# Designing a minibinder against a LigD-like protein

The target is a DNA polymerase ligase (LigD)-like protein from Pseudokineococcus, possibly a single domain of it. Its binding site spans strands and loops that present histidines, arginines and nonpolar side chains.

Target sequence: MRPSFVLHDHRRPTHHLDLRLEEDGVLRSWALPRGLPGRAGDRRLAVAVPDHDLDHLAYEDDDKSVADTGWWEEHSRDERRLVLTLHGRGAPRRYALVRTSRDWLLLLTTQQP

Starting binder, 63 residues: MEEFDGMTKEELYKKAKELLKKYIDNEKAYSLAEEYFSEGYDDSKEDAKLVLAIVLILIYYYQ

The predicted pose of the binder on its target:
């Protein structure tokens, strides 16, 4: 079964996106204070935050709405890099989530599906 | 982070430090914010806005 993702537009405590990936029965989660990379070469901070329960996939309130949702697929992974494609409402987009000494960076890969 | 556009760089850093001091028993958030201060950011207003955003997010998710 395809694992789900959600991208939340979240207005508390300050405006940011949350990227949540279903894995191992939970939502692995990163806060993106500067959002998604728009083009190759953009590097966007991804702050690792605690896992959420799966019922959060469709959750909304006055401060949080679903900006995108669908399924994701892993292409490669090691302890410092996860390459994945998000299959959301638009064209699929492939990213690299790269571990740094402090936290993560989210980048668009040069080749896109 | 447009909500911070009305603050100066100095106000942004002061607020970030104030929040970290107030939430002293959240040492993980403070440690992460200090790492972002020390690596790779130039000393611009946009970096100060990012630091405040990170501090707020860490307090929110780890409190």
């Amino acid at each position: 079964m395809r694992p789900s993702f959600v991208l939340h537009d979240h207005r508390r405590p300050t405006h940011h996106l949350d990227l949540r990936l279903e894995e191992d029965g939970v939502l692995r989660s990163w806060a993106l204070p500067r959002g998604l990379p728009g083009r190759a070469g953009d590097r966007r901070l991804a702050v690792a935050v605690p896992d959420h329960d799966l019922d959060h996939l469709a959750y909304e309130d006055d401060d949080k709405s679903v900006a995108d949702t669908g399924w994701w697929e892993e292409h490669s992974r090691d302890e410092r890099r996860l390459v994945l494609t998000l299959h959301g409402r638009g064209a699929p987009r492939r990213y690299a989530l790269v571990r740094t000494s402090r936290d993560w960076l989210l980048l668009l890969t040069t080749q896109q599906p | 982070m447009e909500e911070f556009d009305g603050m100066t760089k100095e106000e942004l850093y002061k607020k970030a430090k104030e929040l970290l001091k107030k939430y002293i028993d959240n040492e993980k958030a403070y440690s992460l914010a200090e790492e972002y201060f020390s690596e790779g950011y130039d000393d611009s207003k946009e970096d100060a806005k990012l630091v405040l955003a990170i501090v707020l997010i860490l307090i929110y998710y780890y409190q």

All structures and mutation effects here are inferred from computer predictions, not measured. Mutations are always in the binder, and the residues they contact belong to the target. Each mutant is built on and compared with the baseline, the best design so far.

## L32→K

L32, in binder helix 2, grazes target R102. Should L32→K be a priority when choosing binders to make?

Not particularly: predicted binding is about the same, and the baseline stays. K32 forms a salt bridge with D103, and binder Y61 gains a hydrogen bond to R20. Exposed charge pairs often give little net benefit, since both partners must shed water.

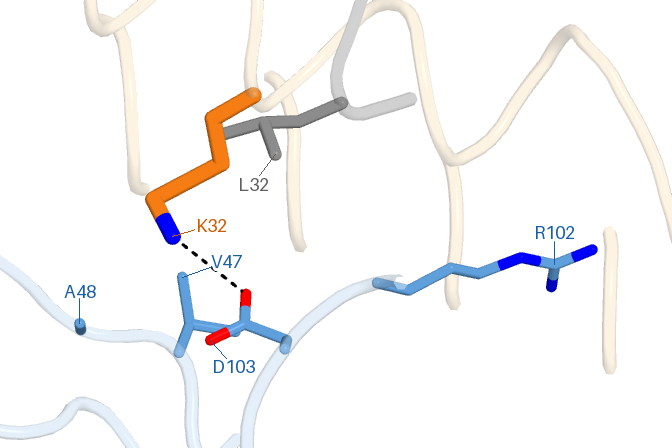
L32→K near target V47, A48, R102 and D103, with the old side chain gray, the new one orange and target residues blue. Only one of the repeated predictions is pictured each time, with dashes for its possible hydrogen bonds; the text goes by what most predictions agree on, which may be fewer bonds.

## F4→K

F4, in a binder loop, brushes target T14. Is F4→K positive, negative or null for predicted affinity?

Negative, most likely. The mutant cannot be placed confidently on the target. So faint a contact hardly explains this, though the ring may help organize the binder itself.

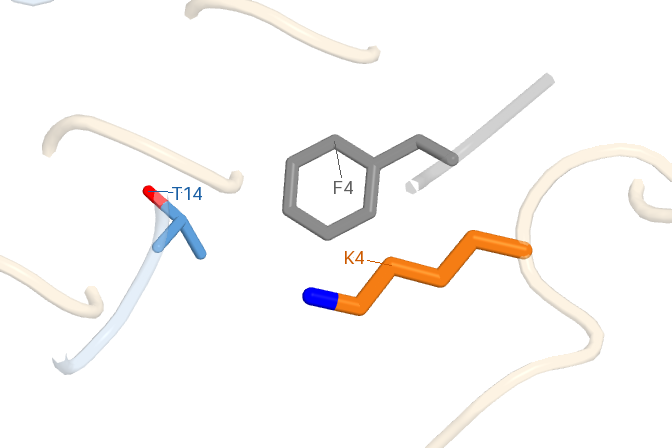
F4→K near target T14.

## E35→D + E39→D

Binder E35 rests against target R102, and E39 forms a salt bridge with it. Would you expect shortening both to help engagement?

No, modelled engagement seems unaffected, so the baseline stands. D35 only skims R102, while D39 trades the salt bridge for a backbone hydrogen bond. This edge appears to tolerate shorter acids.

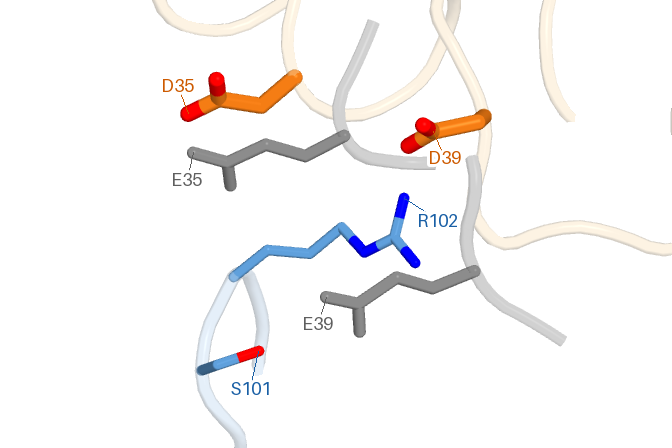
E35→D + E39→D near target S101 and R102.

## L32→M + I54→V

L32 lightly contacts target R102, while I54, in binder helix 3, packs against L45. Does this pair deserve priority?

Yes, predicted binding rises greatly, and this becomes the baseline. M32 lightly touches V47 and A48, and V54 sits against V47. Flexible methionine and smaller valine may fit this nonpolar strand better, but neither can be credited alone.

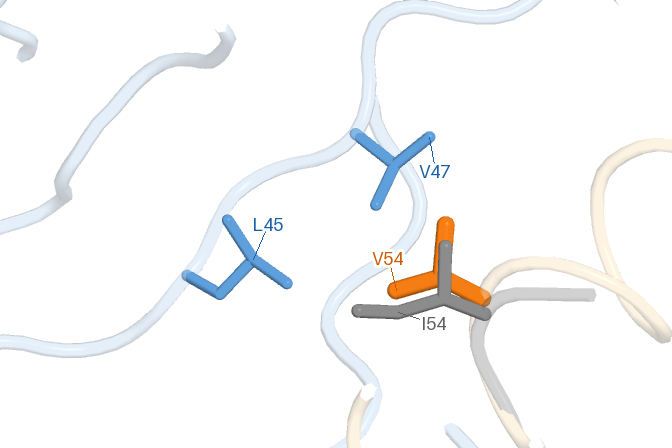
I54→V near target L45 and V47.

## L50→D

Binder L50 lies against target P33, R34 and L45. How would you rate L50→D for affinity?

Positive, most likely: the prediction improves, and D50 joins M32 and V54 in the baseline. Aspartate replaces the packing with a salt bridge to R34. Pairing with the arginine's charge is apparently worth more here than nonpolar contact.

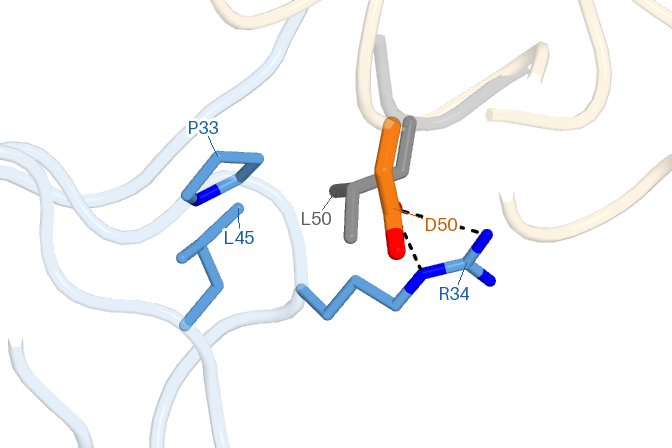
L50→D near target P33, R34 and L45.

## E35→D + Y61→A

Binder E35 packs against target R102 and shares a backbone hydrogen bond with it. Y61 hydrogen-bonds to H10, H16 and D18 and contacts V49 and H52. Should these mutations help engagement?

No, they are predicted to hinder it. D35 retains only packing on R102, and A61 touches only V49. Binder Y62 also loses its hold on A48 and V49. The missing tyrosine is a plausible cause, though this pair cannot establish that.

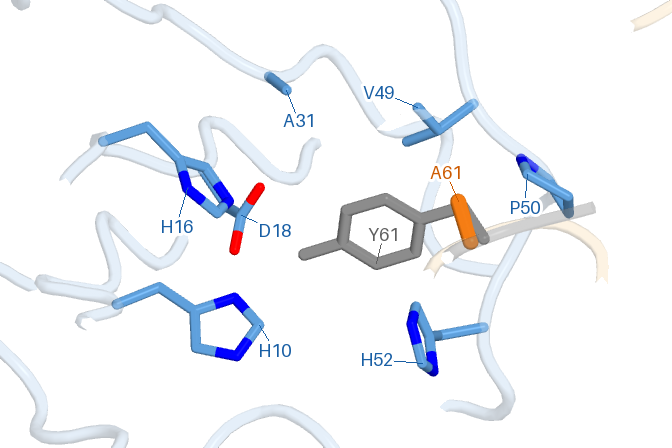
Y61→A near target H10, H16, D18, V49 and H52.

## M32→K

Binder M32 now packs against target A48. Is M32→K worth prioritizing?

No, predicted binding falls. K32 forms the D103 salt bridge in place of the A48 contact, and binder Y62 loses its hydrogen bond to the A48 backbone. Lysine matches leucine in the starting design but trails methionine here, suggesting that methionine offers useful packing.

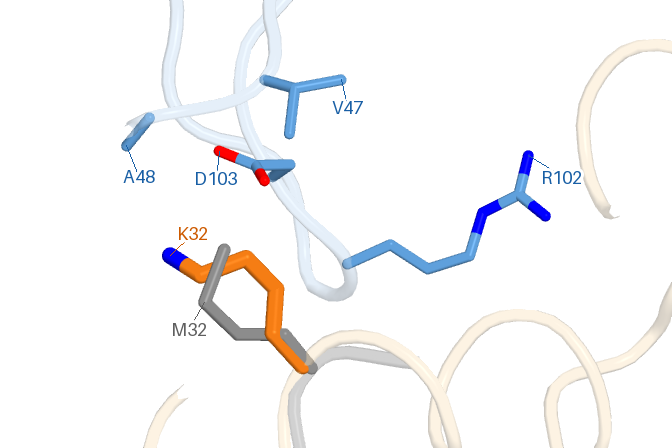
M32→K near target V47, A48, R102 and D103.

## Y61→A

Binder Y61 reaches target H10, H16 and D18 while resting on V49 and H52. On its own, is Y61→A positive, negative or null?

Negative for predicted affinity, most likely. Alanine keeps only the V49 contact, and binder Y62 again lets go of A48 and V49. With the rest of the baseline intact, tyrosine's ring and hydroxyl seem to anchor this end. Their loss could account for the decline seen with E35→D.

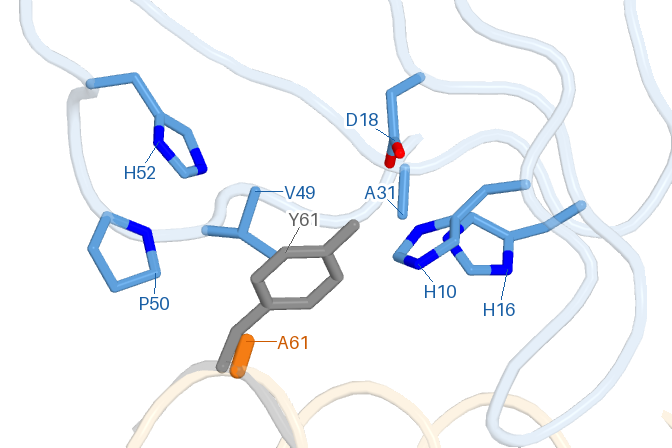
Y61→A near target H10, H16, D18, V49 and H52.

## N26→H + D50→E

Binder N26, in a loop, has no lasting target contact; D50 pairs with R34. Would you expect these mutations to aid engagement?

No, modelled engagement is far weaker. H26 also has no stable contact. E50 keeps the salt bridge and adds packing against L45, while binder Y61 loses its H16 hydrogen bond. The longer acid may shift the helix, but H26 could contribute too.

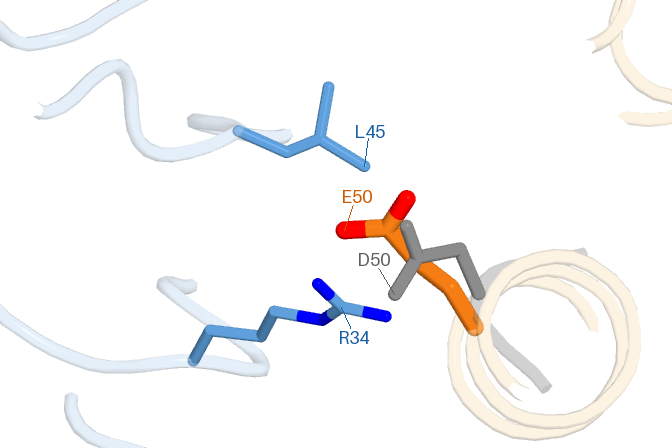
D50→E near target R34 and L45.

## L56→K

L56, in binder helix 3, packs against target P13 and T14. Should L56→K move up the list of binders to make?

No, predicted binding drops sharply. K56 keeps P13 but loses T14, and new packing by binder Y36 and Y61 does not compensate. In this baseline, a charged side chain may sit poorly against the proline-containing loop.

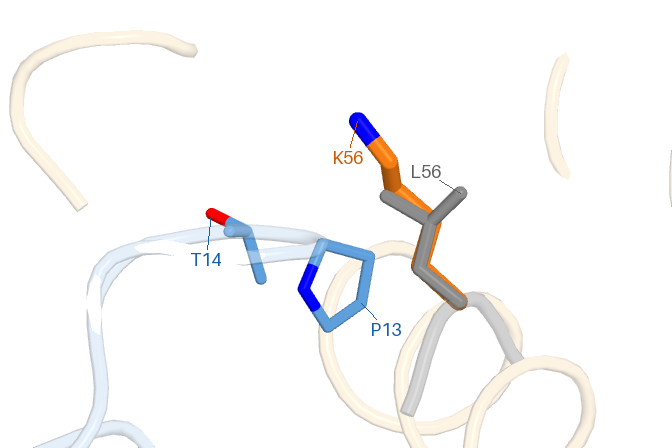
L56→K near target P13 and T14.

## L56→K + Y61→A

Binder L56 covers target P13 and T14, and Y61 bonds with H10, H16 and D18. Is replacing both positive, negative or null?

Null, most likely: predicted affinity is about unchanged, and the baseline stays. K56 touches only P13 and A61 only V49. Elsewhere, binder Y36 gains contact with D103, and E39 and G40 with R102, while other contacts disappear. The binder may settle differently, but the contacts do not clearly explain why two individually harmful mutations are tolerated together.

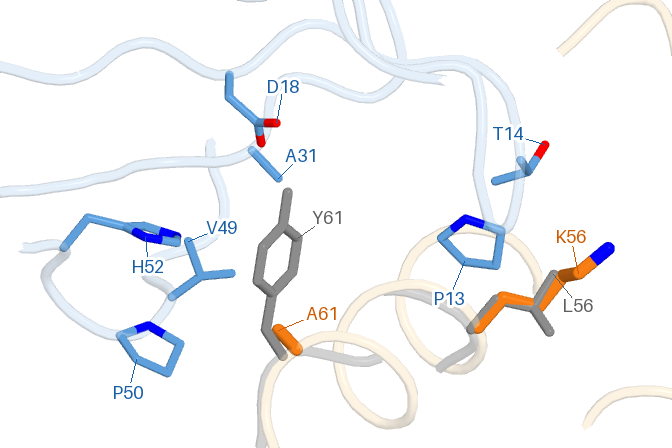
L56→K + Y61→A near target P13, T14, D18, V49 and H52.

## M32→K + D50→E

Binder M32 lies against target A48, and D50 forms a salt bridge with R34. Should this combination help the binder engage?

No, it is predicted to hinder engagement severely. K32 pairs with D103, and E50 with R34 while also touching L45. Binder L58 loses V47, and Y62 its bond to A48. The decline exceeds that of M32→K alone, suggesting that glutamate adds a cost.

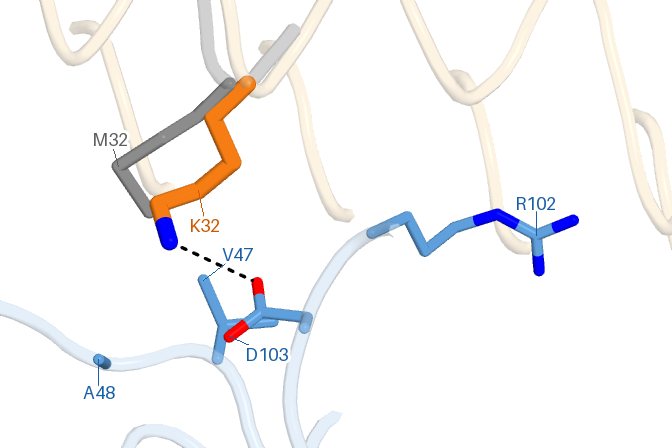
M32→K near target V47, A48, R102 and D103.

## M1→S + E46→N

Binder M1 leans on target R34, which E46 holds through a salt bridge and a backbone hydrogen bond. Would you prioritize this mutant?

No, predicted binding falls steeply, and no reliable bound arrangement emerges. Serine is much smaller than methionine and asparagine is uncharged, so both may loosen the grip on R34. Their effects cannot be separated.

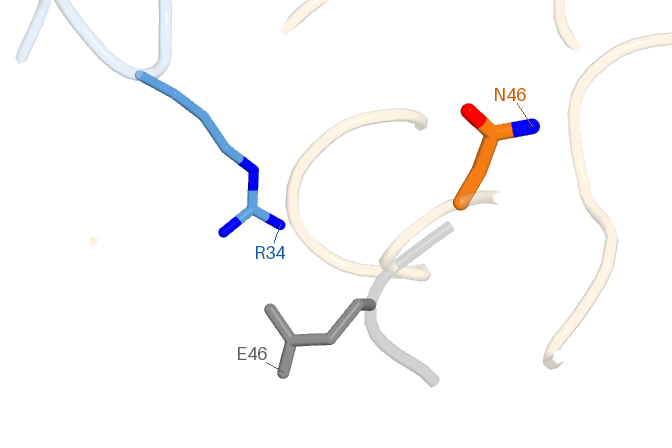
E46→N near target R34, with the mutant laid onto the baseline's pose.

## K49→R

K49, in binder helix 3, only grazes target R34. How does K49→R rate for affinity?

Negative, most likely, with a large predicted loss. R49 makes no persistent target contact. Binder M1 loses R34 and E3 its hydrogen bond to T14, although Y60 gains one to H10. The bulkier arginine may disturb the binder's N-terminal loop despite keeping the same charge.

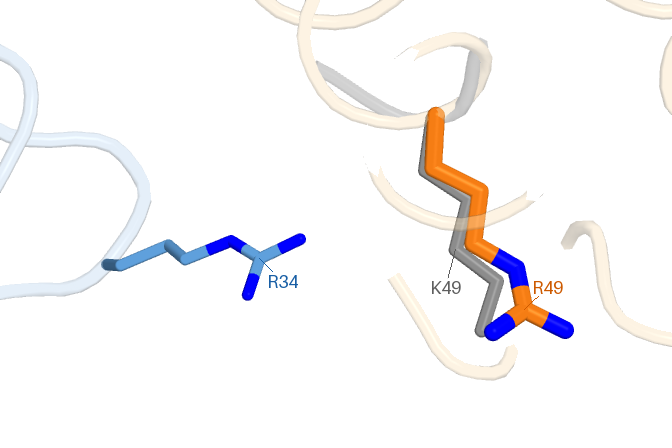
K49→R near target R34.

## D50→E + Y61→A

Binder D50 pairs with target R34, and Y61 hydrogen-bonds to H10, H16 and D18. Would you expect changing both to improve engagement?

No, the prediction is far worse. E50 keeps the salt bridge and reaches L45, A61 retains only V49, and binder Y62 loses its A48 bond. Y61→A alone costs less, again pointing to the extra length at position 50.

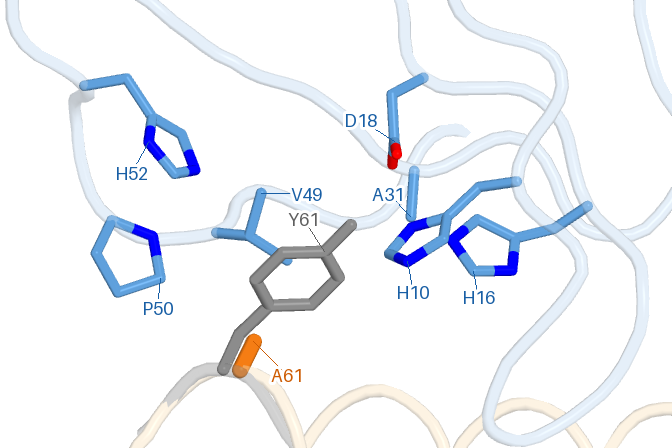
Y61→A near target H10, H16, D18, V49 and H52.

## E35→S + L58→Y

Binder E35 contacts target R102, and L58 sits against V47. Does this mutant merit priority?

No, computed binding is much poorer. S35 hardly reaches R102. Y58 keeps V47 and adds a hydrogen bond to D103, but binder I57 loses contact with H16. The large ring may displace helix 3, or the lost acid may matter; neither is tested alone.

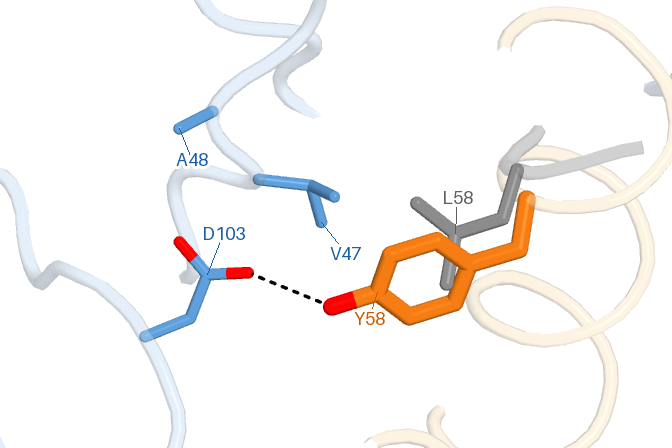
L58→Y near target V47, A48 and D103.

## E35→W + D50→E

Binder E35 has packing and a backbone hydrogen bond with target R102, while D50 pairs with R34. Is this combination positive, negative or null?

Most likely negative, and strongly so in the prediction. W35 keeps only the packing. E50 contacts R34 and L45, but binder E46 loses its R34 salt bridge and Y61 its H16 bond. Glutamate may crowd out the neighboring acid, though tryptophan could share responsibility.

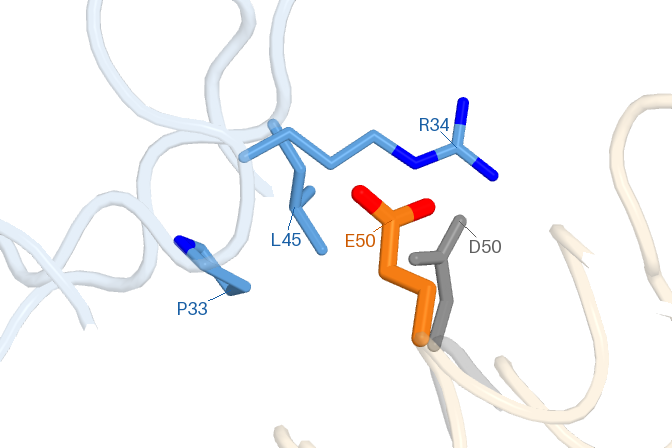
D50→E near target P33, R34 and L45.

## The best design

The best design carries L32→M + I54→V + L50→D. It is predicted to bind far better than the start, with a confidently modelled interface.

Final sequence: MEEFDGMTKEELYKKAKELLKKYIDNEKAYSMAEEYFSEGYDDSKEDAKDVLAVVLILIYYYQ

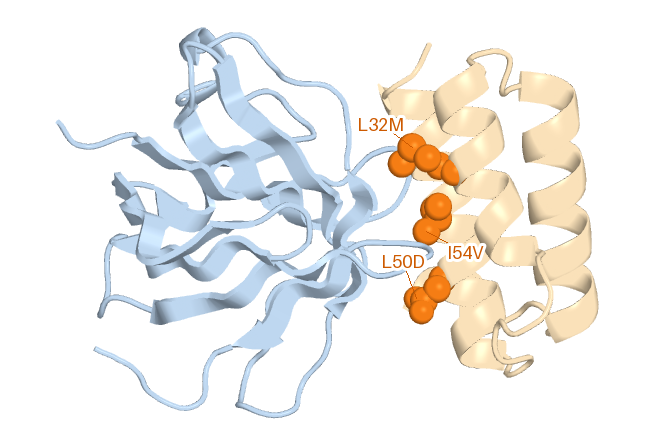
The final complex, with the target pale blue, the binder pale orange and side chains that differ from the start as orange spheres.

## What this target wants

The predictions favor acids around target R34: binder E46 and a short D50, with M1 alongside. Every mutant containing E50 fares far worse, though E50 is never tested alone.

Along the target's L45–A48 stretch, they favor nonpolar side chains: binder M32, introduced together with V54, and L58. Binder L56 and I57 cover the region around target P13, and Y60 lies against H10, R12 and P13. Binder Y61 supplies hydrogen bonds to H10, H16 and D18, while Y62 holds the A48 backbone. On the other flank, binder E35, Y36 and Y41 meet target R102, where shorter acids at 35 and 39 are tolerated in the starting design.

The predictions argue against lysine at binder positions 4 and 32, arginine at 49, and either L56→K or Y61→A alone. They also disfavor the pairs M1→S + E46→N and E35→S + L58→Y. An added salt bridge or hydrogen bond is not enough here: fit with the surrounding contacts appears to matter more.